# Minibinder substitutions against a condensation domain-containing protein

The starting design was a helical minibinder of 63 residues, modelled against a condensation domain-containing protein. All structures and binding effects described here are computed estimates that would need confirming by experiment.

Target sequence: MAVWQFVINLIPASAARIAGVNAARMSRTQLDEVVLALPIAEANALFAKLDMLLPEKPRSYTGLRVWGDEPADDIQVSFDEQYIEEIQVRFDVADISLPLIGGVCDLARHFDCVFATPEGAIIQPSREAVIRTVLQSDGAHFVQDPQGFIENAVRLDREDR

Starting binder sequence: MFSKEDLIEFLREGGIKEFLKEKLGMSEEEFESLVELFYDFLVNRFGYDKEEIQRVLNRIFFR

This is the structural model for those sequences.
């Protein structure tokens, strides 16, 4: 994943309810135990919705389909004969598409999903929540000031040395 | 030894140079200046070895 990309995975909304409340964060261990497991019978509906959002790339691998442009905005779906196993979305922070964000939020709501970042933040599927999280991301900082971002990152790395 | 040319190649192969120039509008001259500053920081000021440089480059650009 490139530094200018904001990445989310769709997870079941039920997986992000812990002790009866919607979690704002989940640990790596908690996320590793999450199973999307959307039945493959739902796959045609999912793929048709994705076709409305981004152009699909030529298929190179069994069990993986990709829409969009991998270094920019893309959506990757991993699946087997029984289940959709993973839906990952990457947004190019340098070229924010509000229609795409909105469409991804609609997709998540349709399948009763919420979003998880690699860092463990849980985002409700609304355009406002996604945009707020994007604006606070490392990707946003890099795009706004590449040199300053790099200098700060090296300084922080040196402090951990 | 990790050279300035190695840094340029990392930034090119990873698509970072293309992104900086095409998406953010950075000129070739600005890119070269950024590379010189970055290389000087890593190698001359902080004395990072090759493994440390490769680790920090990936941490910065490919989390």
């Amino acid at each position: 994943m490139a530094v200018w990309q904001f990445v989310i995975n769709l997870i079941p909304a039920s997986a992000a309810r812990i002790a009866g409340v919607n979690a704002a964060r989940m640990s790596r261990t908690q996320l590793d135990e999450v199973v999307l497991a959307l039945p493959i019978a739902e796959a045609n509906a999912l793929f048709a919705k994705l076709d409305m959002l981004l152009p699909e790339k030529p298929r190179s691998y069994t069990g993986l389909r990709v829409w969009g442009d991998e270094p920019a905005d893309d959506i990757q779906v991993s699946f087997d004969e029984q289940y959709i196993e993973e839906i990952q979305v990457r947004f190019d922070v340098a070229d924010i598409s509000l229609p795409l964000i909105g469409g991804v939020c609609d997709l998540a709501r349709h399948f009763d999903c919420v979003f998880a970042t690699p860092e463990g933040a849980i985002i409700q599927p609304s355009r406002e929540a996604v945009i707020r999280t994007v604006l606070q991301s490392d990707g946003a900082h890099f795009v706004q000031d590449p040199q300053g971002f790099i200098e700060n990152a090296v300084r922080l790395d040196r402090e951990d040395r | 030894m990790f050279s300035k040319e190695d840094l340029i190649e990392f930034l090119r192969e990873g698509g970072i140079k293309e992104f900086l120039k095409e998406k953010l509008g950075m000129s070739e001259e600005e890119f070269e200046s950024l590379v010189e500053l970055f290389y000087d920081f890593l190698v001359n000021r902080f004395g990072y070895d090759k493994e440390e440089i490769q680790r920090v480059l990936n941490r910065i650009f490919f989390r």

On binder helix 2, F19 sat among target W4, A94, F142 and V143, and K23 formed a salt bridge with target D92. Helix 3 lay along target Q147, I150, E151 and V154. On helix 4, F61 packed against target F142 and I150, while E52 paired with target R161, and R55 and R59 with target D157. Each variant was built on and compared with the best design so far, called the template.

## 1. V56F

The V56F variant showed reduced predicted binding and was set aside. On helix 4, valine had touched only target D157, whereas phenylalanine also reached A153 and V154. However, binder R55 lost its salt bridge to target D157, and binder Y48 its hydrogen bond to the target R158 backbone. The ring may have crowded its polar neighbours.

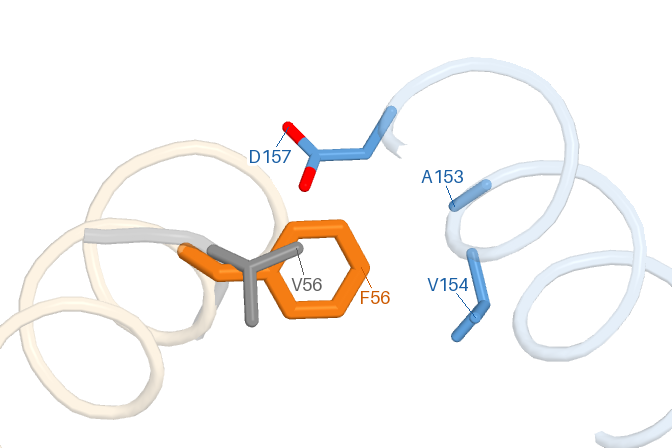
V56F beside target A153, V154 and D157, with the old side chain gray, the new one orange and target residues blue. Dashes in these pictures mark polar contacts in a single prediction; the text goes by what most predictions agree on, which may be fewer bonds.

## 2. F19W and K23L

The predicted affinity conferred by F19W with K23L trailed the template's by a wide margin, and neither was kept. The variant could not be placed reliably on the target. Tryptophan may have overfilled the hydrophobic site of binder F19, and leucine cannot form a salt bridge with target D92, but the two effects were not separated.

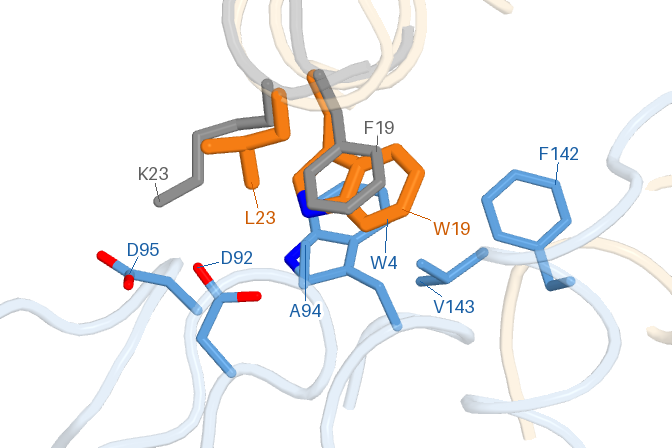
F19W and K23L laid onto the earlier design's pose, near target W4, D92, A94, F142 and V143.

## 3. R63N

Seemingly, the R63N variant's computed affinity was about the same as the template's, and arginine stayed. This last binder residue had rested against target D138, while asparagine only grazed target M1. The arginine contact probably contributed little.

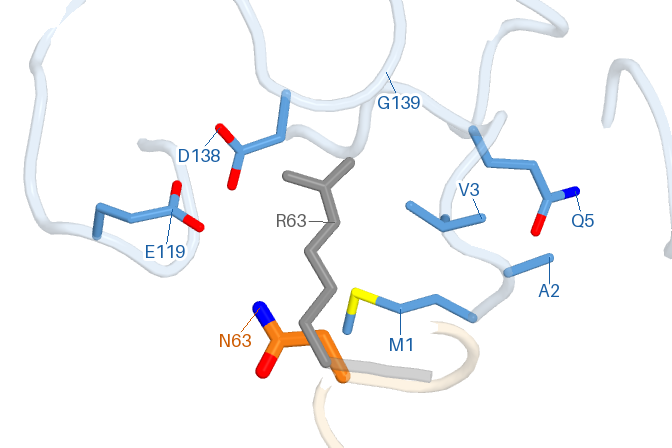
R63N with target residues including M1, A2, V3 and D138.

## 4. F19M

Incorporating F19M sharply reduced predicted affinity, so the template stood. Methionine kept contact with target W4 but lost A94, F142 and V143. Binder F46 and Y48 also lost hydrogen bonds to target R161 and R158, respectively. A flexible chain apparently could not span this hydrophobic site as the flat ring had.

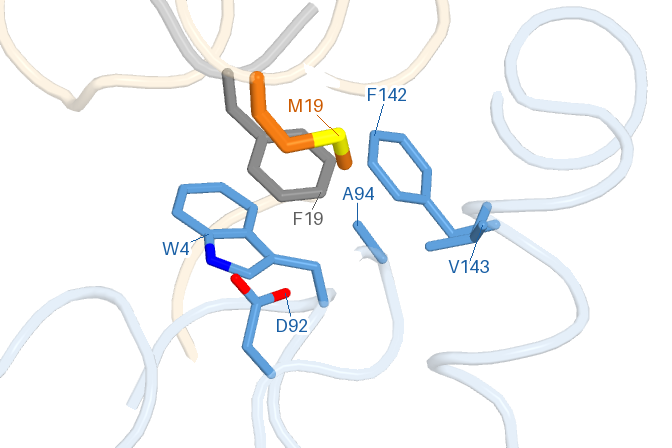
F19M among target W4, D92, A94, F142 and V143.

## 5. L37N

L37N could be thought of as an upgrade to predicted binding, and this variant became the template. On helix 3, leucine had lain against target Q147 and E151, whereas asparagine only brushed Q147. Binder L34 also lost contact with target Q147, and binder R45 approached the like-charged target R155. These contacts did not explain the gain, although an amide may suit such polar surroundings better than leucine.

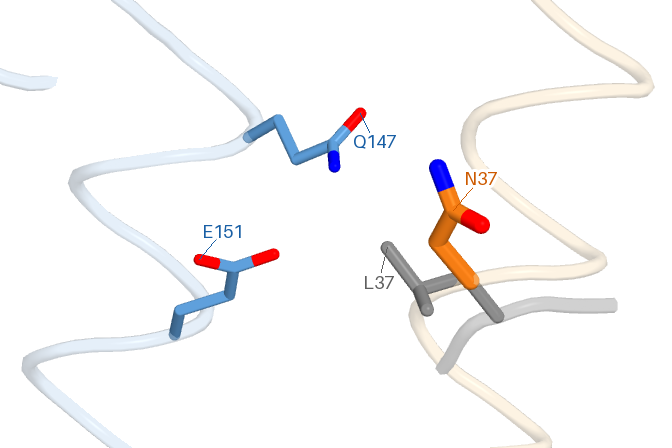
L37N beside target Q147 and E151.

## 6. K23R and Y48H

For K23R with Y48H, the call was worse predicted binding, and both were dropped. Arginine preserved the salt bridge to target D92 but lost contact with A94. In a binder loop, histidine gave up tyrosine's hydrogen bonds to target D157 and R158 and its packing against R161. Binder F46 also lost its contacts with target R158 and R161. Neither substitution could be blamed alone.

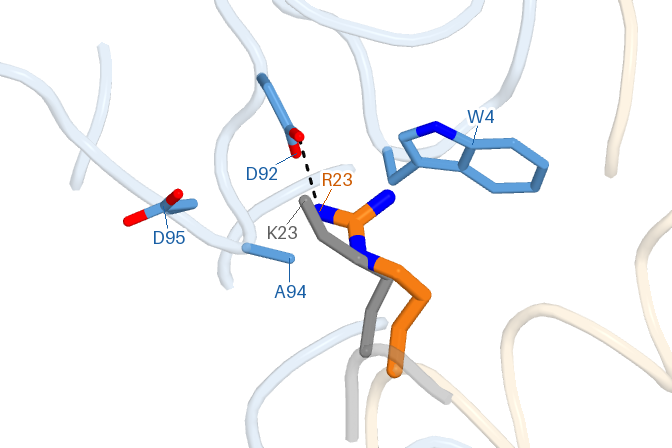
K23R near target W4, D92, A94 and D95.

## 7. F46E

The F46E variant showed essentially unchanged binding in the prediction and was not adopted. At this helix 3 position, glutamate gave up packing against target V154 and gained a salt bridge to R158, while binder F41 lost contact with target E151 and R155. The new charge pair may have offset the lost packing.

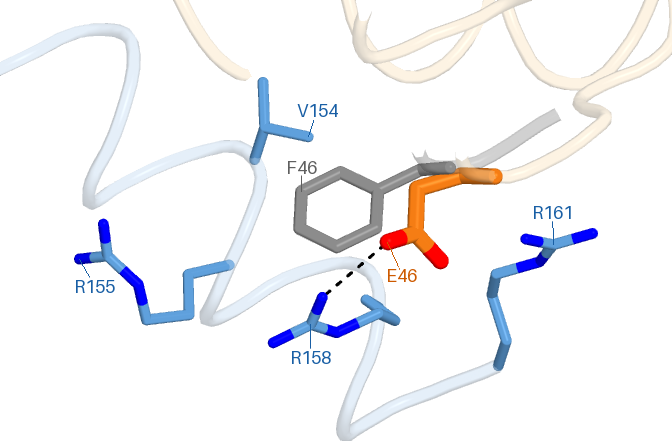
F46E with target V154, R155, R158 and R161.

## 8. F38L and F61I

The modelled affinity conferred by F38L with F61I fell far below that of the template, which was retained. Binder L38 still touched target I150 but no longer V154. Binder I61 kept the backbone hydrogen bond to target V3 but lost the ring's packing against F142 and I150. Those two target residues also lost contact with binder L20 and L34, respectively. Poorer coverage of this hydrophobic patch was a plausible cause, though neither substitution was tested alone.

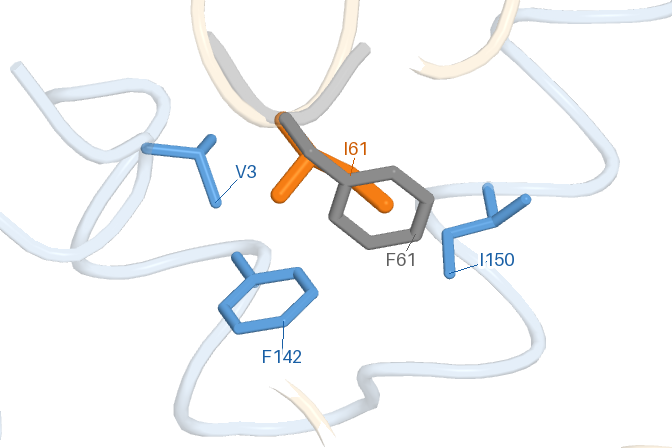
F61I beside target V3, F142 and I150.

## 9. Y48T

The Y48T variant's predicted affinity seemed about level with the template's, so tyrosine remained. The shorter threonine made no lasting target contact, giving up those with D157, R158 and R161. New hydrogen bonds may have compensated, linking binder N37 to target E151 and binder R45 to the backbone of target V154 and R155. Tyrosine's contacts thus appeared dispensable.

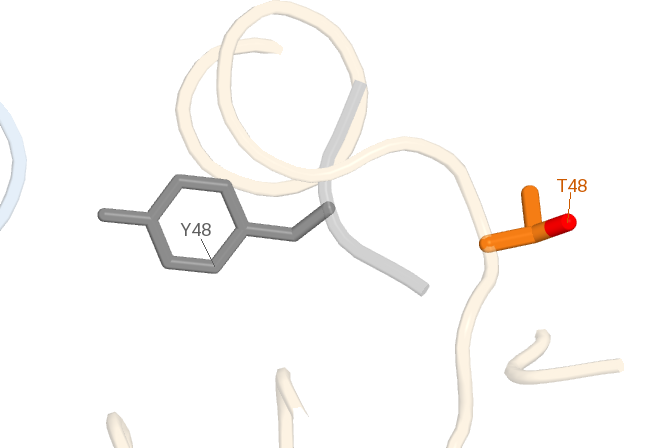
Y48T with the old binder laid onto the new pose and no target residue close enough to draw.

## 10. F61Y

Incorporating F61Y greatly lowered computed affinity, and it was discarded. Phenylalanine had packed against target F142 and I150, with its backbone bonded to V3, but tyrosine yielded no dependable binding arrangement. Its added hydroxyl was perhaps costly to bury among nonpolar side chains.

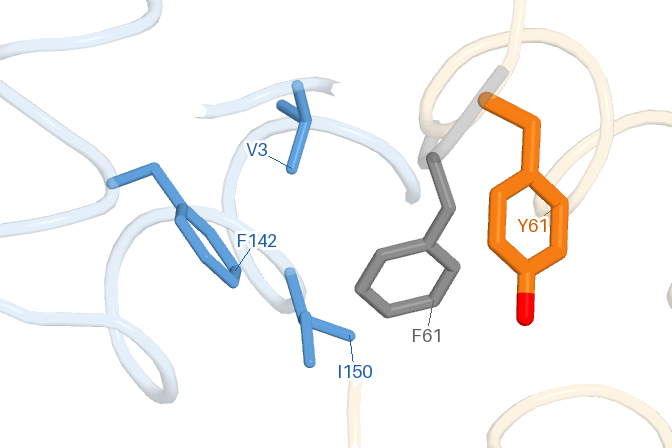
F61Y with target V3, F142 and I150.

## 11. I16V and F38M

I16V with F38M amounted to an upgrade in modelled binding, and both entered the template. On helix 2, valine only skimmed target W4, as isoleucine had. On helix 3, methionine held target I150 but lost V154, and binder F41 lost contact with target V154 and R155. The contacts did not account for the improvement, and neither substitution could be credited separately.

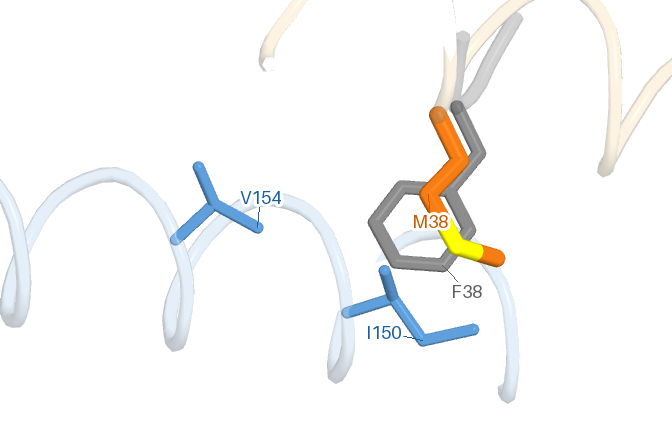
F38M beside target I150 and V154.

## 12. F19P and M26F

For F19P with M26F, the call was far worse predicted binding, and the template stood. Binder F19 had filled the site around target W4 and F142, while loop residue M26 had scarcely reached target P146. No trustworthy placement emerged for the variant. Proline removes the aromatic ring and tends to break helices, making it the likelier cause, although M26F was not isolated.

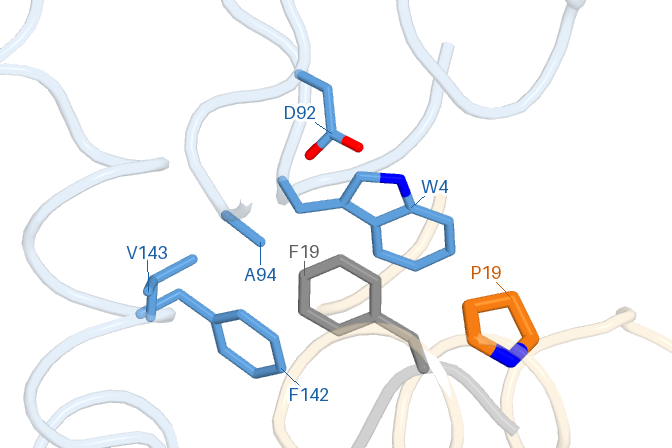
F19P with target W4, D92, A94, F142 and V143.

## 13. L34F and V56F

The variant combining L34F and V56F showed weaker predicted binding and was not carried forward. Binder F34 reached beyond target I150 to P146 and Q147, and binder F56 again added target A153 and V154. Yet binder R55 lost its salt bridge to target D157, and binder F46 and Y48 lost hydrogen bonds. Broader packing apparently did not repay these polar losses.

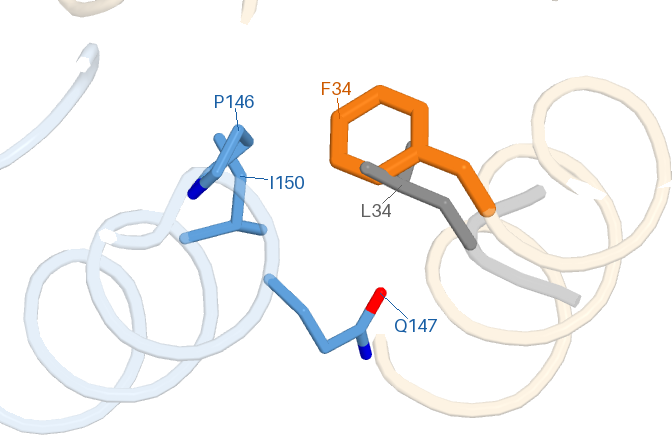
L34F near target P146, Q147 and I150.

## 14. V56F

The expected affinity conferred by V56F alone trailed that of the updated template, so valine stayed. The ring again extended to target A153 and V154, and binder I60 gained contact with target F149. The salt bridge from binder R55 to target D157 disappeared, as in both earlier variants containing V56F, suggesting that bulk here interfered with that pairing.

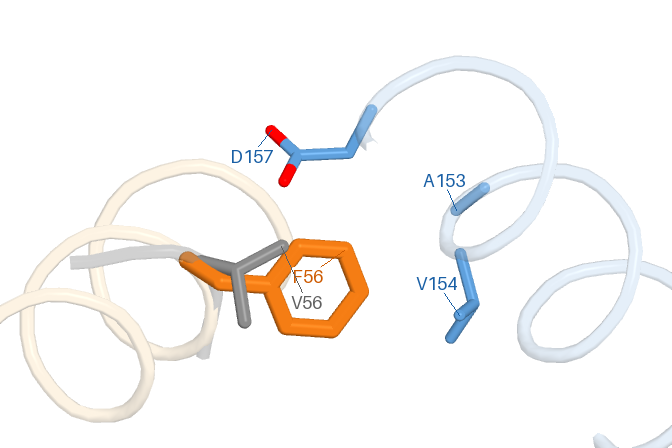
V56F with target A153, V154 and D157.

## 15. K23R and L42E

Seemingly, K23R with L42E gave a much lower predicted affinity than the template, and both were rejected. Arginine again kept target D92 and lost A94. On helix 3, glutamate still lay against target V154, putting a charge where leucine had matched a nonpolar surface. The cost of stripping water from that charge may have contributed, but L42E was not tested alone.

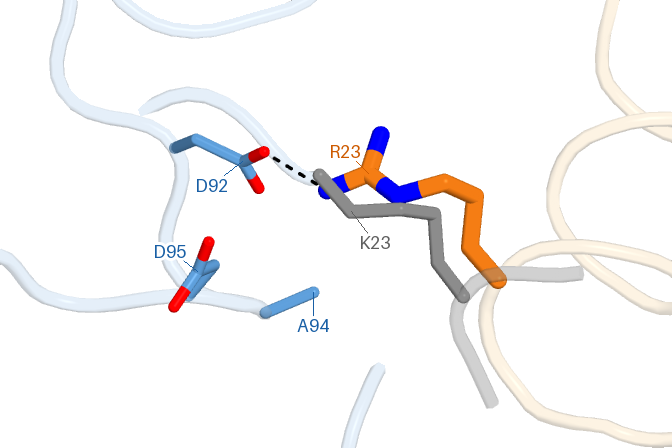
K23R beside target D92, A94 and D95.

## 16. F46W and R59Y

Incorporating F46W and R59Y did not appreciably alter predicted affinity, and the template was kept. Tryptophan stayed against target R158 but lost the V154 contact and the backbone hydrogen bond to R161. Tyrosine gave up the salt bridge to target D157 and found no stable partner, while binder I60 gained contact with target I150. Either the lost contacts mattered little or opposing effects cancelled.

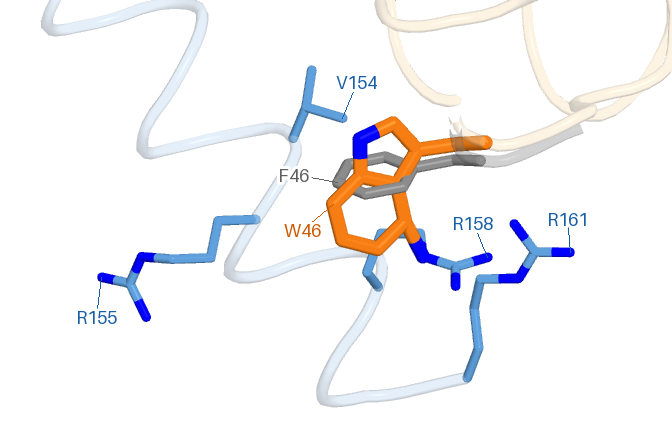
F46W near target V154, R155, R158 and R161.

## The final design and what the predictions favor

The best design carried I16V, L37N and F38M. It was predicted to bind far better than the start, with a confidently modelled interface in which binder N37 hydrogen-bonded to target E151.

Final binder sequence: MFSKEDLIEFLREGGVKEFLKEKLGMSEEEFESLVENMYDFLVNRFGYDKEEIQRVLNRIFFR

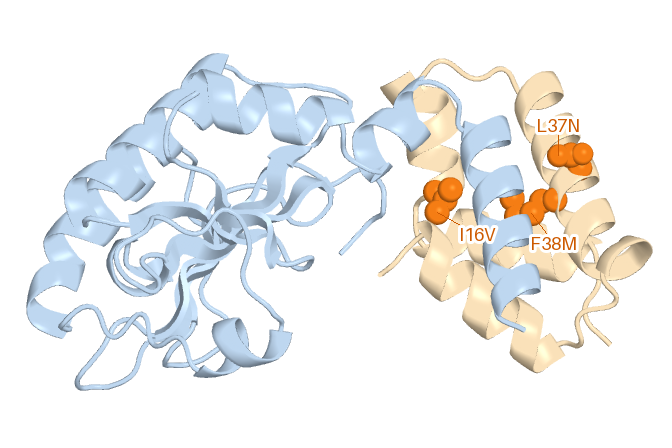
The whole final complex, with the target pale blue, the binder pale orange and side chains that differ from the start as orange spheres.

The predictions favor phenylalanine at binder positions 19 and 61, covering the hydrophobic surface formed by target W4, A94, F142, V143 and I150. Every variant that replaced either ring fared far worse, including the single substitutions F19M and F61Y. Along helix 3, they favor a small polar residue at 37, methionine at 38 when paired with V16, and probably a nonpolar residue at 42. Binder positions 46, 48, 59 and 63 each tolerated some change.

Around the hydrophobic surface, the predictions favor keeping binder K23 against target D92, although it was only changed in combination, and a small side chain at binder position 56 that leaves R55 paired with target D157. They argue against bulk at 56, probably against negative charge at 42, and against assuming that extra contacts will raise predicted affinity.